The surface that the binder covers on this bacterial DUF985 domain-containing protein is built from strands, loops and short helices. Proline, aromatic and leucine side chains lie across it, with charged residues around them. The binder, a 74-residue miniprotein, lays two helices against this surface. All structures and binding effects described here come from computation, not from measurement.

Target sequence: MQNSSYFIEKLRLAPHPEGGYYREVYRSKEKISGTCLPERFSGERNFSTAIYFLLRRNDFSAIHKINQDELWHFYAGLPVVIHIFLPEQEYRKIILGNNKDNTEFIAVVPAGAWFGAHPYIEDYSGDSPDFSLVGCTVAPGFDFKDFELAQKDKLLSLFPESGHIIKKLTG

Starting binder: QDEENELSDEQLIQQAEWLLEQIKKAKKDIKSSDDSKEDQKFYRRLRRMFYRSLEGLPAEDKDELLAAFREVDQ

The two are predicted to dock like this:
């Protein structure tokens, strides 16, 4: 099996500010007018965007929030644990993978949820992949106006029962 | 191929510019709050993310963004 360096080079991935490596592979040229979008969007947006996203064994995607629903698609490597913090203190965990051992091929992170992710590492076998490779699709298309990075102390006050995970993913 | 490279650079530039705005906000919060260790850690985290975001950019774009960062970080 190819390793993380192979995919980072082959797919021309760049470091992602939230963690890991990514490249946008699709951005629709057509746009939806801001007056036709829910109020949480300021101005127009592309119809959709999609990225490759790679996490190395010890990488994580820091907890963040976006105004779009985000679909995660499993492609290769280690399963990915997605931690989702919903309004009214609701917590959800999804393991994205190849549909074995309670993993899902596709996960949906709802708009407005705080979420973070990391590879699922269960053993120390030398045969295990050193990466997780997924696709992430958002609609309407991604825009940094919609993105917010979580701050540890603020998120801990909102989700007091999830302190361990929040501390792990807010680095 | 050239269009793909240009889109990637534009996205990376927007990413770095967004991080500069976050750094500016975080610095303002430190000045106006009780200056907690968590605020300072968040500020340092944003600085590390900014430097990371410059990887893969052409030297000219990197130099311009670093100049802008020095103005914000003072």
């Amino acid at each position: 099996m190819q390793n993380s360096s192979y995919f980072i080079e082959k797919l021309r991935l760049a470091p992602h500010p939230e963690g890991g490596y990514y490249r946008e592979v699709y951005r629709s040229k057509e746009k939806i007018s801001g007056t036709c979008l829910p109020e949480r969007f300021s101005g127009e947006r592309n119809f959709s965007t999609a990225i490759y996203f790679l996490l190395r064994r010890n990488d994580f995607s820091a907890i963040h929030k976006i105004n779009q629903d985000e679909l995660w698609h499993f492609y290769a490597g280690l399963p990915v644990v997605i931690h989702i913090f919903l309004p009214e203190q609701e917590y959800r965990k999804i393991i994205l993978g190849n549909n074995k051992d309670n993993t899902e091929f596709i996960a949906v992170v709802p708009a407005g949820a705080w979420f973070g992710a990391h590879p699922y590492i269960e053993d120390y076998s030398g045969d295990s992949p050193d990466f997780s490779l997924v696709g992430c699709t958002v609609a309407p298309g991604f825009d940094f106006k919609d993105f917010e990075l979580a701050q540890k102390d603020k998120l801990l006050s909102l989700f007091p029962e999830s302190g361990h995970i929040i501390k792990k993913l807010t680095g | 191929q050239d269009e793909e490279n240009e889109l990637s650079d534009e996205q990376l530039i927007q990413q770095a510019e967004w991080l500069l705005e976050q750094i500016k906000k975080a610095k303002k919060d430190i000045k106006s709050s009780d200056d907690s260790k968590e605020d300072q850690k968040f500020y340092r985290r944003l600085r590390r993310m900014f430097y990371r975001s410059l990887e893969g950019l052409p030297a000219e774009d990197k130099d311009e963004l670093l100049a802008a960062f020095r103005e914000v970080d003072q």

Each variant is compared with its parent, the best design up to that point. Mutations always refer to the binder, whose first helix supplies the positions discussed up to 22 and whose second supplies those from 38 onward.

The pair p.Trp18Tyr and p.Arg52Lys leaves a much weaker predicted binder. In the parent, Trp18 rests against target Phe144 and Phe147, while Arg52 lies on target Pro15 and hydrogen-bonds to the backbone of Gly20. The variant cannot be placed reliably on the target, so neither its contacts nor the separate effects of these seemingly conservative mutations can be read.

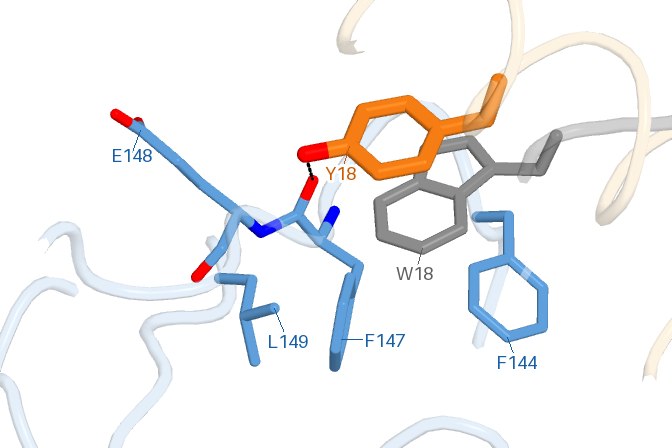
The p.Trp18Tyr site beside target Phe144, Phe147 and Leu149, with the old side chain gray, the new one orange and target residues blue. The close-ups each come from a single predicted structure, whose polar contacts are dashed; a bond that most other predictions lack is treated as absent in the text.

In the model, p.Arg45Lys seems to hurt binding badly. Binder Arg45 lies along target Leu149 and Thr170 and hydrogen-bonds to the backbone of Ala150 and Thr170. Lysine keeps the charge but loses those bonds and only grazes the surface, suggesting that the site needs arginine's reach and branched set of hydrogen-bond donors.

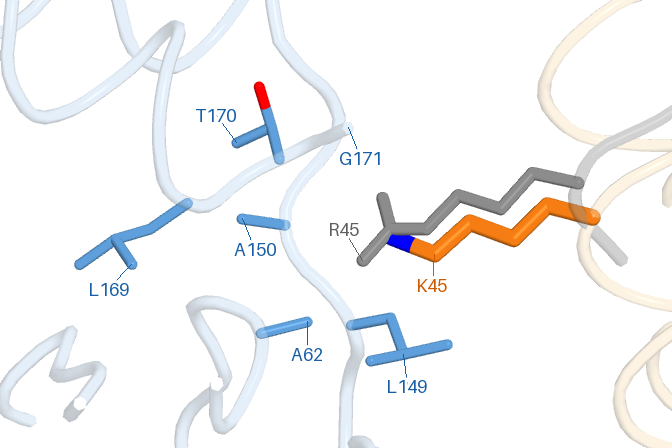
The p.Arg45Lys site with target Leu149, Ala150 and Thr170.

With p.Gln11Trp and p.Arg52Gln, the binder's predicted hold loosens. Position 11 trades contact with target Glu24 for Phe142 and Phe144, and adds a hydrogen bond to its existing neighbour Tyr22. Binder Gln52 still meets target Pro15 but loses the bond to Gly20. That loss may outweigh the new aromatic contacts, although the two effects are not separated.

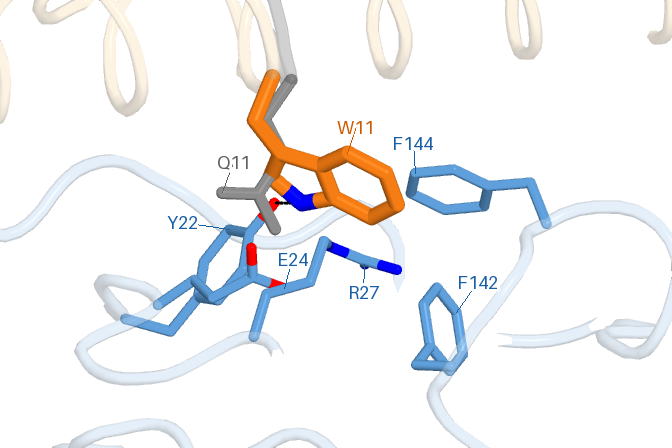
The p.Gln11Trp site with target Tyr22, Glu24, Phe142 and Phe144.

The next change is p.Glu4Gln with p.Arg52Val, and the computed hold is looser. Binder position 4 exchanges a salt bridge to target Arg23 for a hydrogen bond to Arg12. Valine at 52 retains target Pro15, but its side chain cannot hydrogen-bond to Gly20. Binder Arg45 also loses its bond to target Ala150, so several causes are possible.

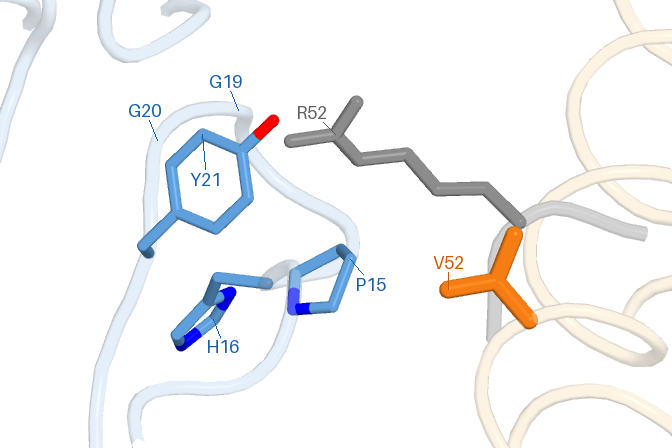
The p.Arg52Val site with target Pro15, His16 and Gly20.

For this binder, p.Arg45Asn is predicted to hinder binding severely. No dependable bound arrangement emerges. Asparagine can donate hydrogen bonds, but is probably too short to reach the backbone of target Ala150 and Thr170 as arginine does.

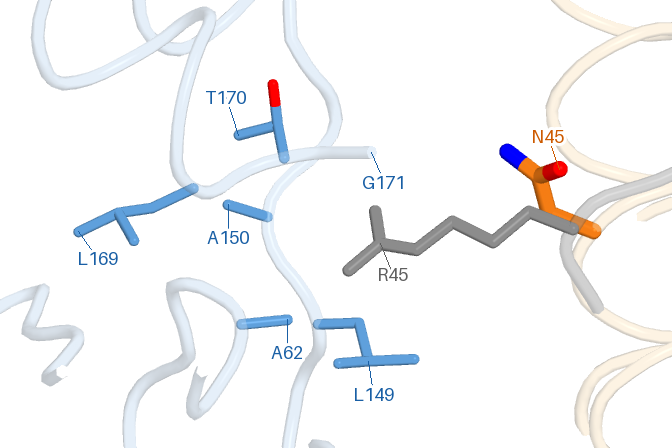
The p.Arg45Asn site with target Leu149, Ala150 and Thr170.

With p.Gln11Leu, binding is expected to increase relative to the parent. Leucine meets the same target residues as glutamine, Tyr22 and Glu24, and plausibly suits the tyrosine ring better by covering it with a nonpolar group. Elsewhere, binder Gln14, Met49 and Arg52 gain contacts with target Phe144, Glu18 and Pro17, respectively. This variant becomes the parent.

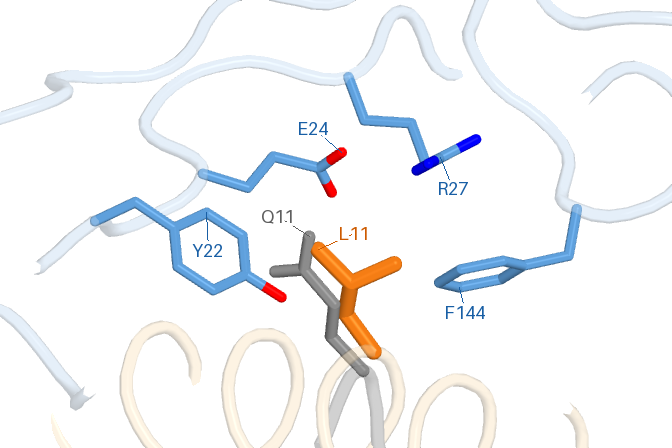
The p.Gln11Leu site with target Tyr22 and Glu24.

Together, p.Glu38Ile and p.Arg45Ser leave a far weaker binder in the prediction. Isoleucine keeps contact with target Asp153 while removing a like charge. Serine, however, merely brushes target Gly171, giving up arginine's nonpolar contacts, its backbone bonds and the salt bridge to target Glu18 seen in this parent. The earlier results at position 45 make serine the likelier cause.

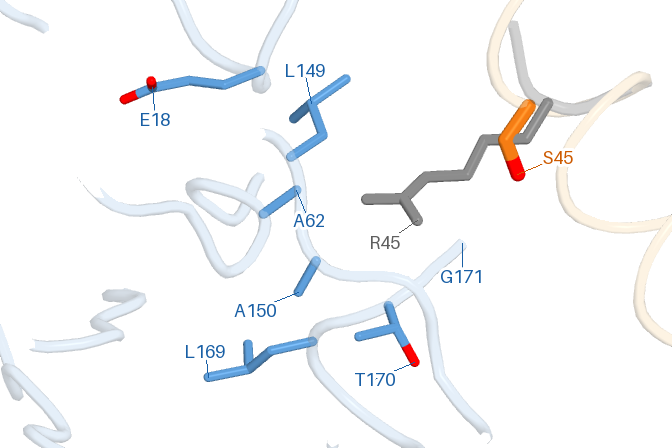
The p.Arg45Ser site with target Glu18, Leu149, Ala150, Thr170 and Gly171.

The mutation p.Phe42Tyr seems not to matter for predicted binding. Both rings sit against target Leu149 and Gln151, and the added hydroxyl finds no new partner. The parent keeps its phenylalanine.

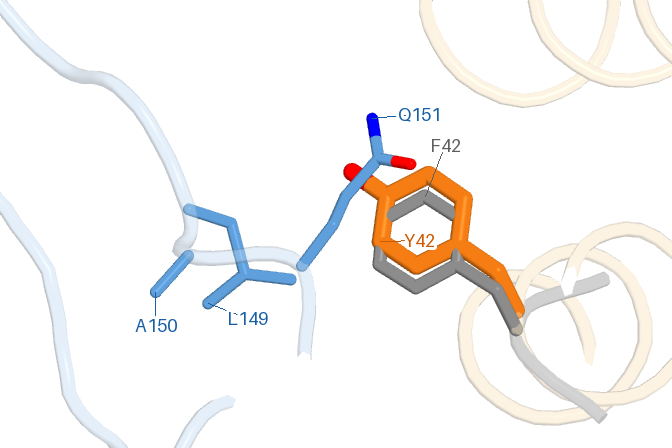
The p.Phe42Tyr site with target Leu149 and Gln151.

With p.Leu46Glu, the modelled hold loosens sharply. Binder Leu46 only skims target Leu149, and glutamate makes no lasting contact, so the direct contacts hardly explain the size of the effect. A charge in nonpolar surroundings may disturb how the helices sit, as binder Leu12 and Leu19 also lose touch with target Tyr22 and Pro17.

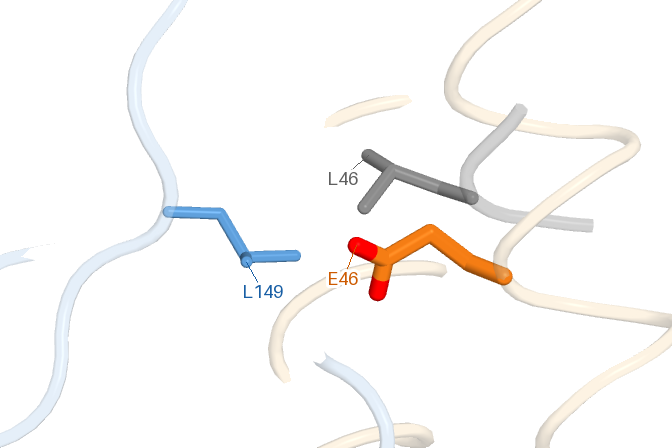
The p.Leu46Glu site with target Leu149.

Under p.Arg52Tyr, the predicted hold is looser. In this parent, Arg52 runs along target Pro15, His16 and Pro17 and hydrogen-bonds to the backbone of His16 and Gly20. Tyrosine keeps only the Pro15 contact. Those bonds and the wider contact therefore appear to outweigh any repulsion between binder Arg52 and nearby target Arg56.

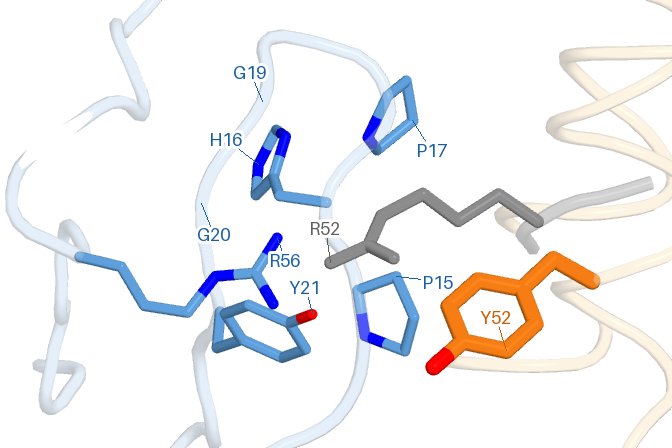
The p.Arg52Tyr site with target Pro15, His16, Pro17, Gly20 and Arg56.

The combination of p.Ser8Trp and p.Leu12Tyr hinders binding in the model. Tryptophan settles against target Arg23, which serine scarcely reaches, and tyrosine keeps leucine's contacts with target Ala14 and Tyr22. Farther away, binder Gln14 loses target Phe144, and binder Arg52 its bond to target His16. Two larger side chains may shift the fit, but the local contacts show no clear fault.

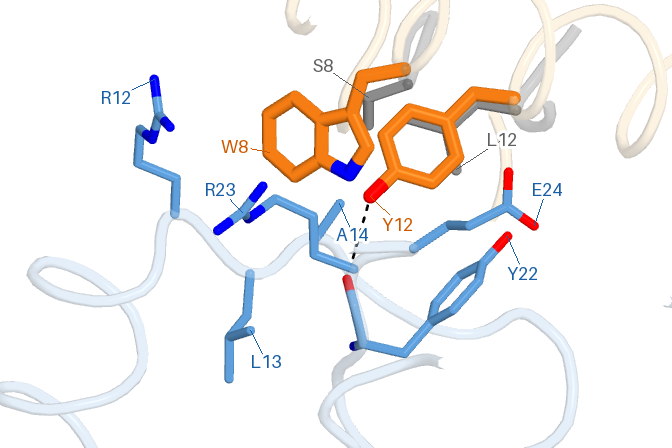
The p.Ser8Trp and p.Leu12Tyr sites with target Ala14, Tyr22 and Arg23.

With p.Glu38Ala, binding is expected to stay roughly level with the parent. Alanine removes the like charge beside target Asp153, along with most of the contact there. The two effects may cancel, or both may be small. The parent retains Glu38.

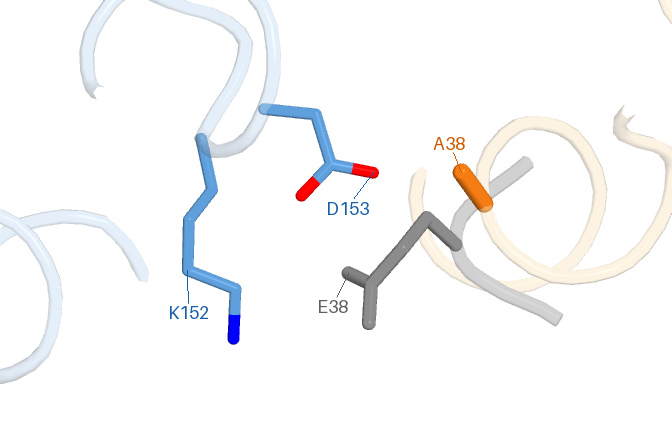
The p.Glu38Ala site with target Lys152 and Asp153.

Combining p.Ser8Tyr with p.Arg45Asn leaves a much weaker predicted binder. Neither new side chain stays in contact with the target: position 8 loses its faint touch on target Arg23, and position 45 its whole network with target Glu18, Leu149, Ala150 and Thr170. The large effect of p.Arg45Asn alone in the starting design suggests that it could account for this result.

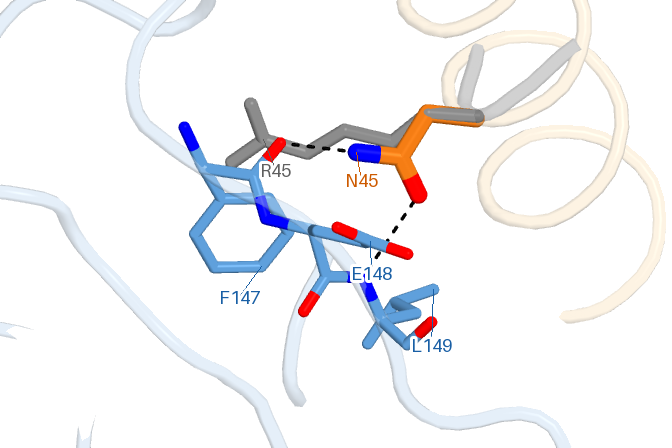
The p.Arg45Asn site near target Phe147, Glu148 and Leu149, with the old binder laid onto the new pose.

The pair p.Gln14Asp and p.Trp18Val seems to hurt computed binding greatly. Aspartate trades contact with target Phe144 for a salt bridge to Lys145, while valine meets target Phe144 and Lys145 but leaves Phe147. The binder shifts, separating its Leu11 from target Glu24 and its Leu12 from target Ala14 and Tyr22. The new salt bridge apparently does not compensate, though neither mutation can be blamed alone.

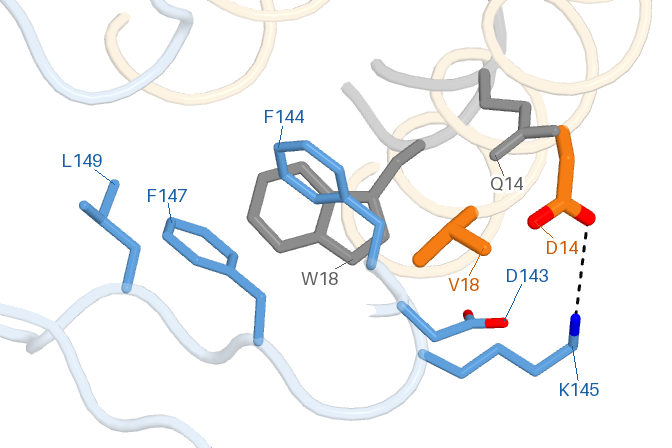
The p.Gln14Asp and p.Trp18Val sites with target Phe144, Lys145 and Phe147.

With p.Asn5Asp and p.Ser8Phe, the predicted hold tightens. Asparagine has only marginal contact with target Arg12 in the parent, whereas aspartate forms salt bridges to both Arg12 and Arg23. Phenylalanine extends serine's slight contact with target Arg23 across Ala14 and Tyr22 as well. Charge pairing and nonpolar cover may both contribute, and the pair is carried into the new parent.

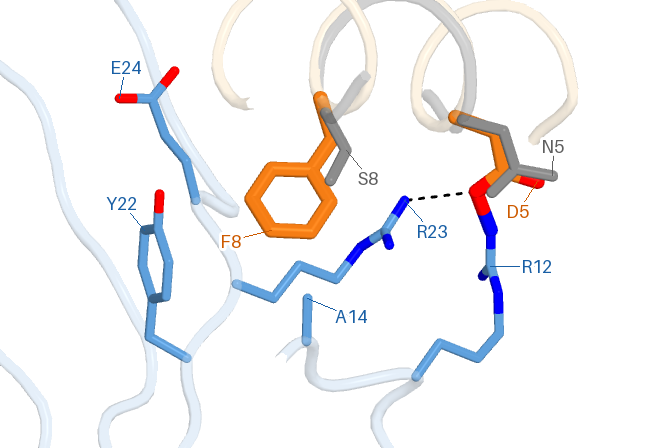
The p.Asn5Asp and p.Ser8Phe sites with target Arg12, Ala14, Tyr22 and Arg23.

The change now comprises p.Leu12Ile, p.Gln15Ile, p.Trp18Val and p.Ser53Gly, and the computed hold is tighter. Binder Ile12 largely withdraws from target Ala14 and Tyr22. Ile15 gives up glutamine's contact with target Pro17 and its hydrogen bond to Tyr22, lying instead against Phe142 and Phe144. Val18 meets target Phe144 and Lys145, losing tryptophan's backbone bond to Phe144 and its reach to Phe147 and Leu149. Gly53, like serine, hardly engages target Pro17, and also skims Pro15.

Meanwhile, binder Leu19 and Leu46 settle against target Phe144 and Leu149, and binder Gln22 hydrogen-bonds to the backbone of target Phe147. The gain may reflect a better collective fit around the phenylalanines. Since p.Trp18Val also occurs in a much poorer variant, its value probably depends on the accompanying mutations. All four are kept.

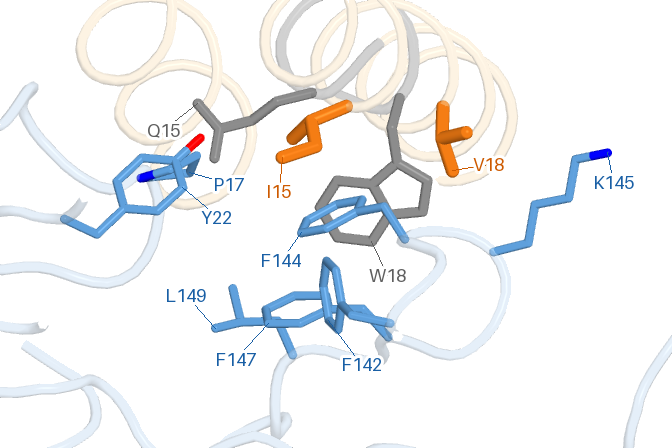
The p.Gln15Ile and p.Trp18Val sites with target Tyr22, Phe142, Phe144, Lys145 and Phe147.

This variant is the best design overall, with a confidently modelled interface and far better predicted binding than the start. It carries p.Asn5Asp, p.Ser8Phe, p.Gln11Leu, p.Leu12Ile, p.Gln15Ile, p.Trp18Val and p.Ser53Gly.

Final binder: QDEEDELFDELIIQIAEVLLEQIKKAKKDIKSSDDSKEDQKFYRRLRRMFYRGLEGLPAEDKDELLAAFREVDQ

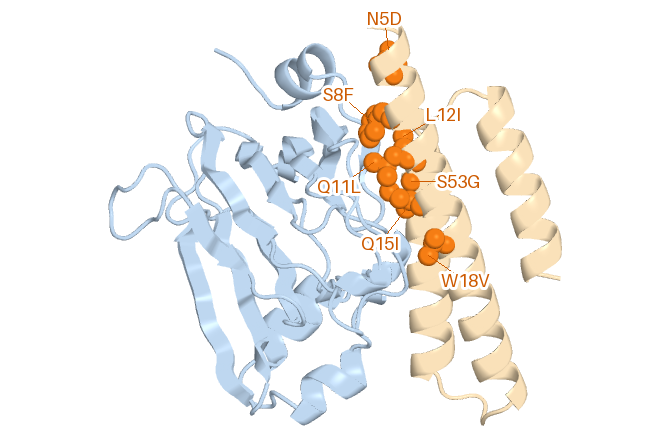
The whole final complex, with the target pale blue, the binder pale orange and side chains that differ from the start shown as orange spheres.

On the binder's second helix, the predictions favor two arginines that reach the target backbone: Arg45 at target Ala150 and Thr170, and Arg52 at target His16 and Gly20. Every variant replacing either fares worse, especially at 45, where even lysine falls short. Around target Leu149, they favor an aromatic ring at binder position 42 and leucine rather than an acid at 46. Position 38 accepts glutamate or alanine.

On the first helix, they favor leucine at 11, beside target Tyr22 and Glu24. Aspartate at 5 and phenylalanine at 8 are favored as a pair, matching the target's Arg12 and Arg23 and the neighbouring Ala14 and Tyr22. The target's phenylalanine patch suits aliphatic side chains at binder positions 15, 18 and 19, with the support for Ile15 and Val18 coming only from their joint variant. Changes to avoid are replacing either arginine, putting a negative charge at 46, and adding bulk or salt bridges that unsettle the binder's other contacts.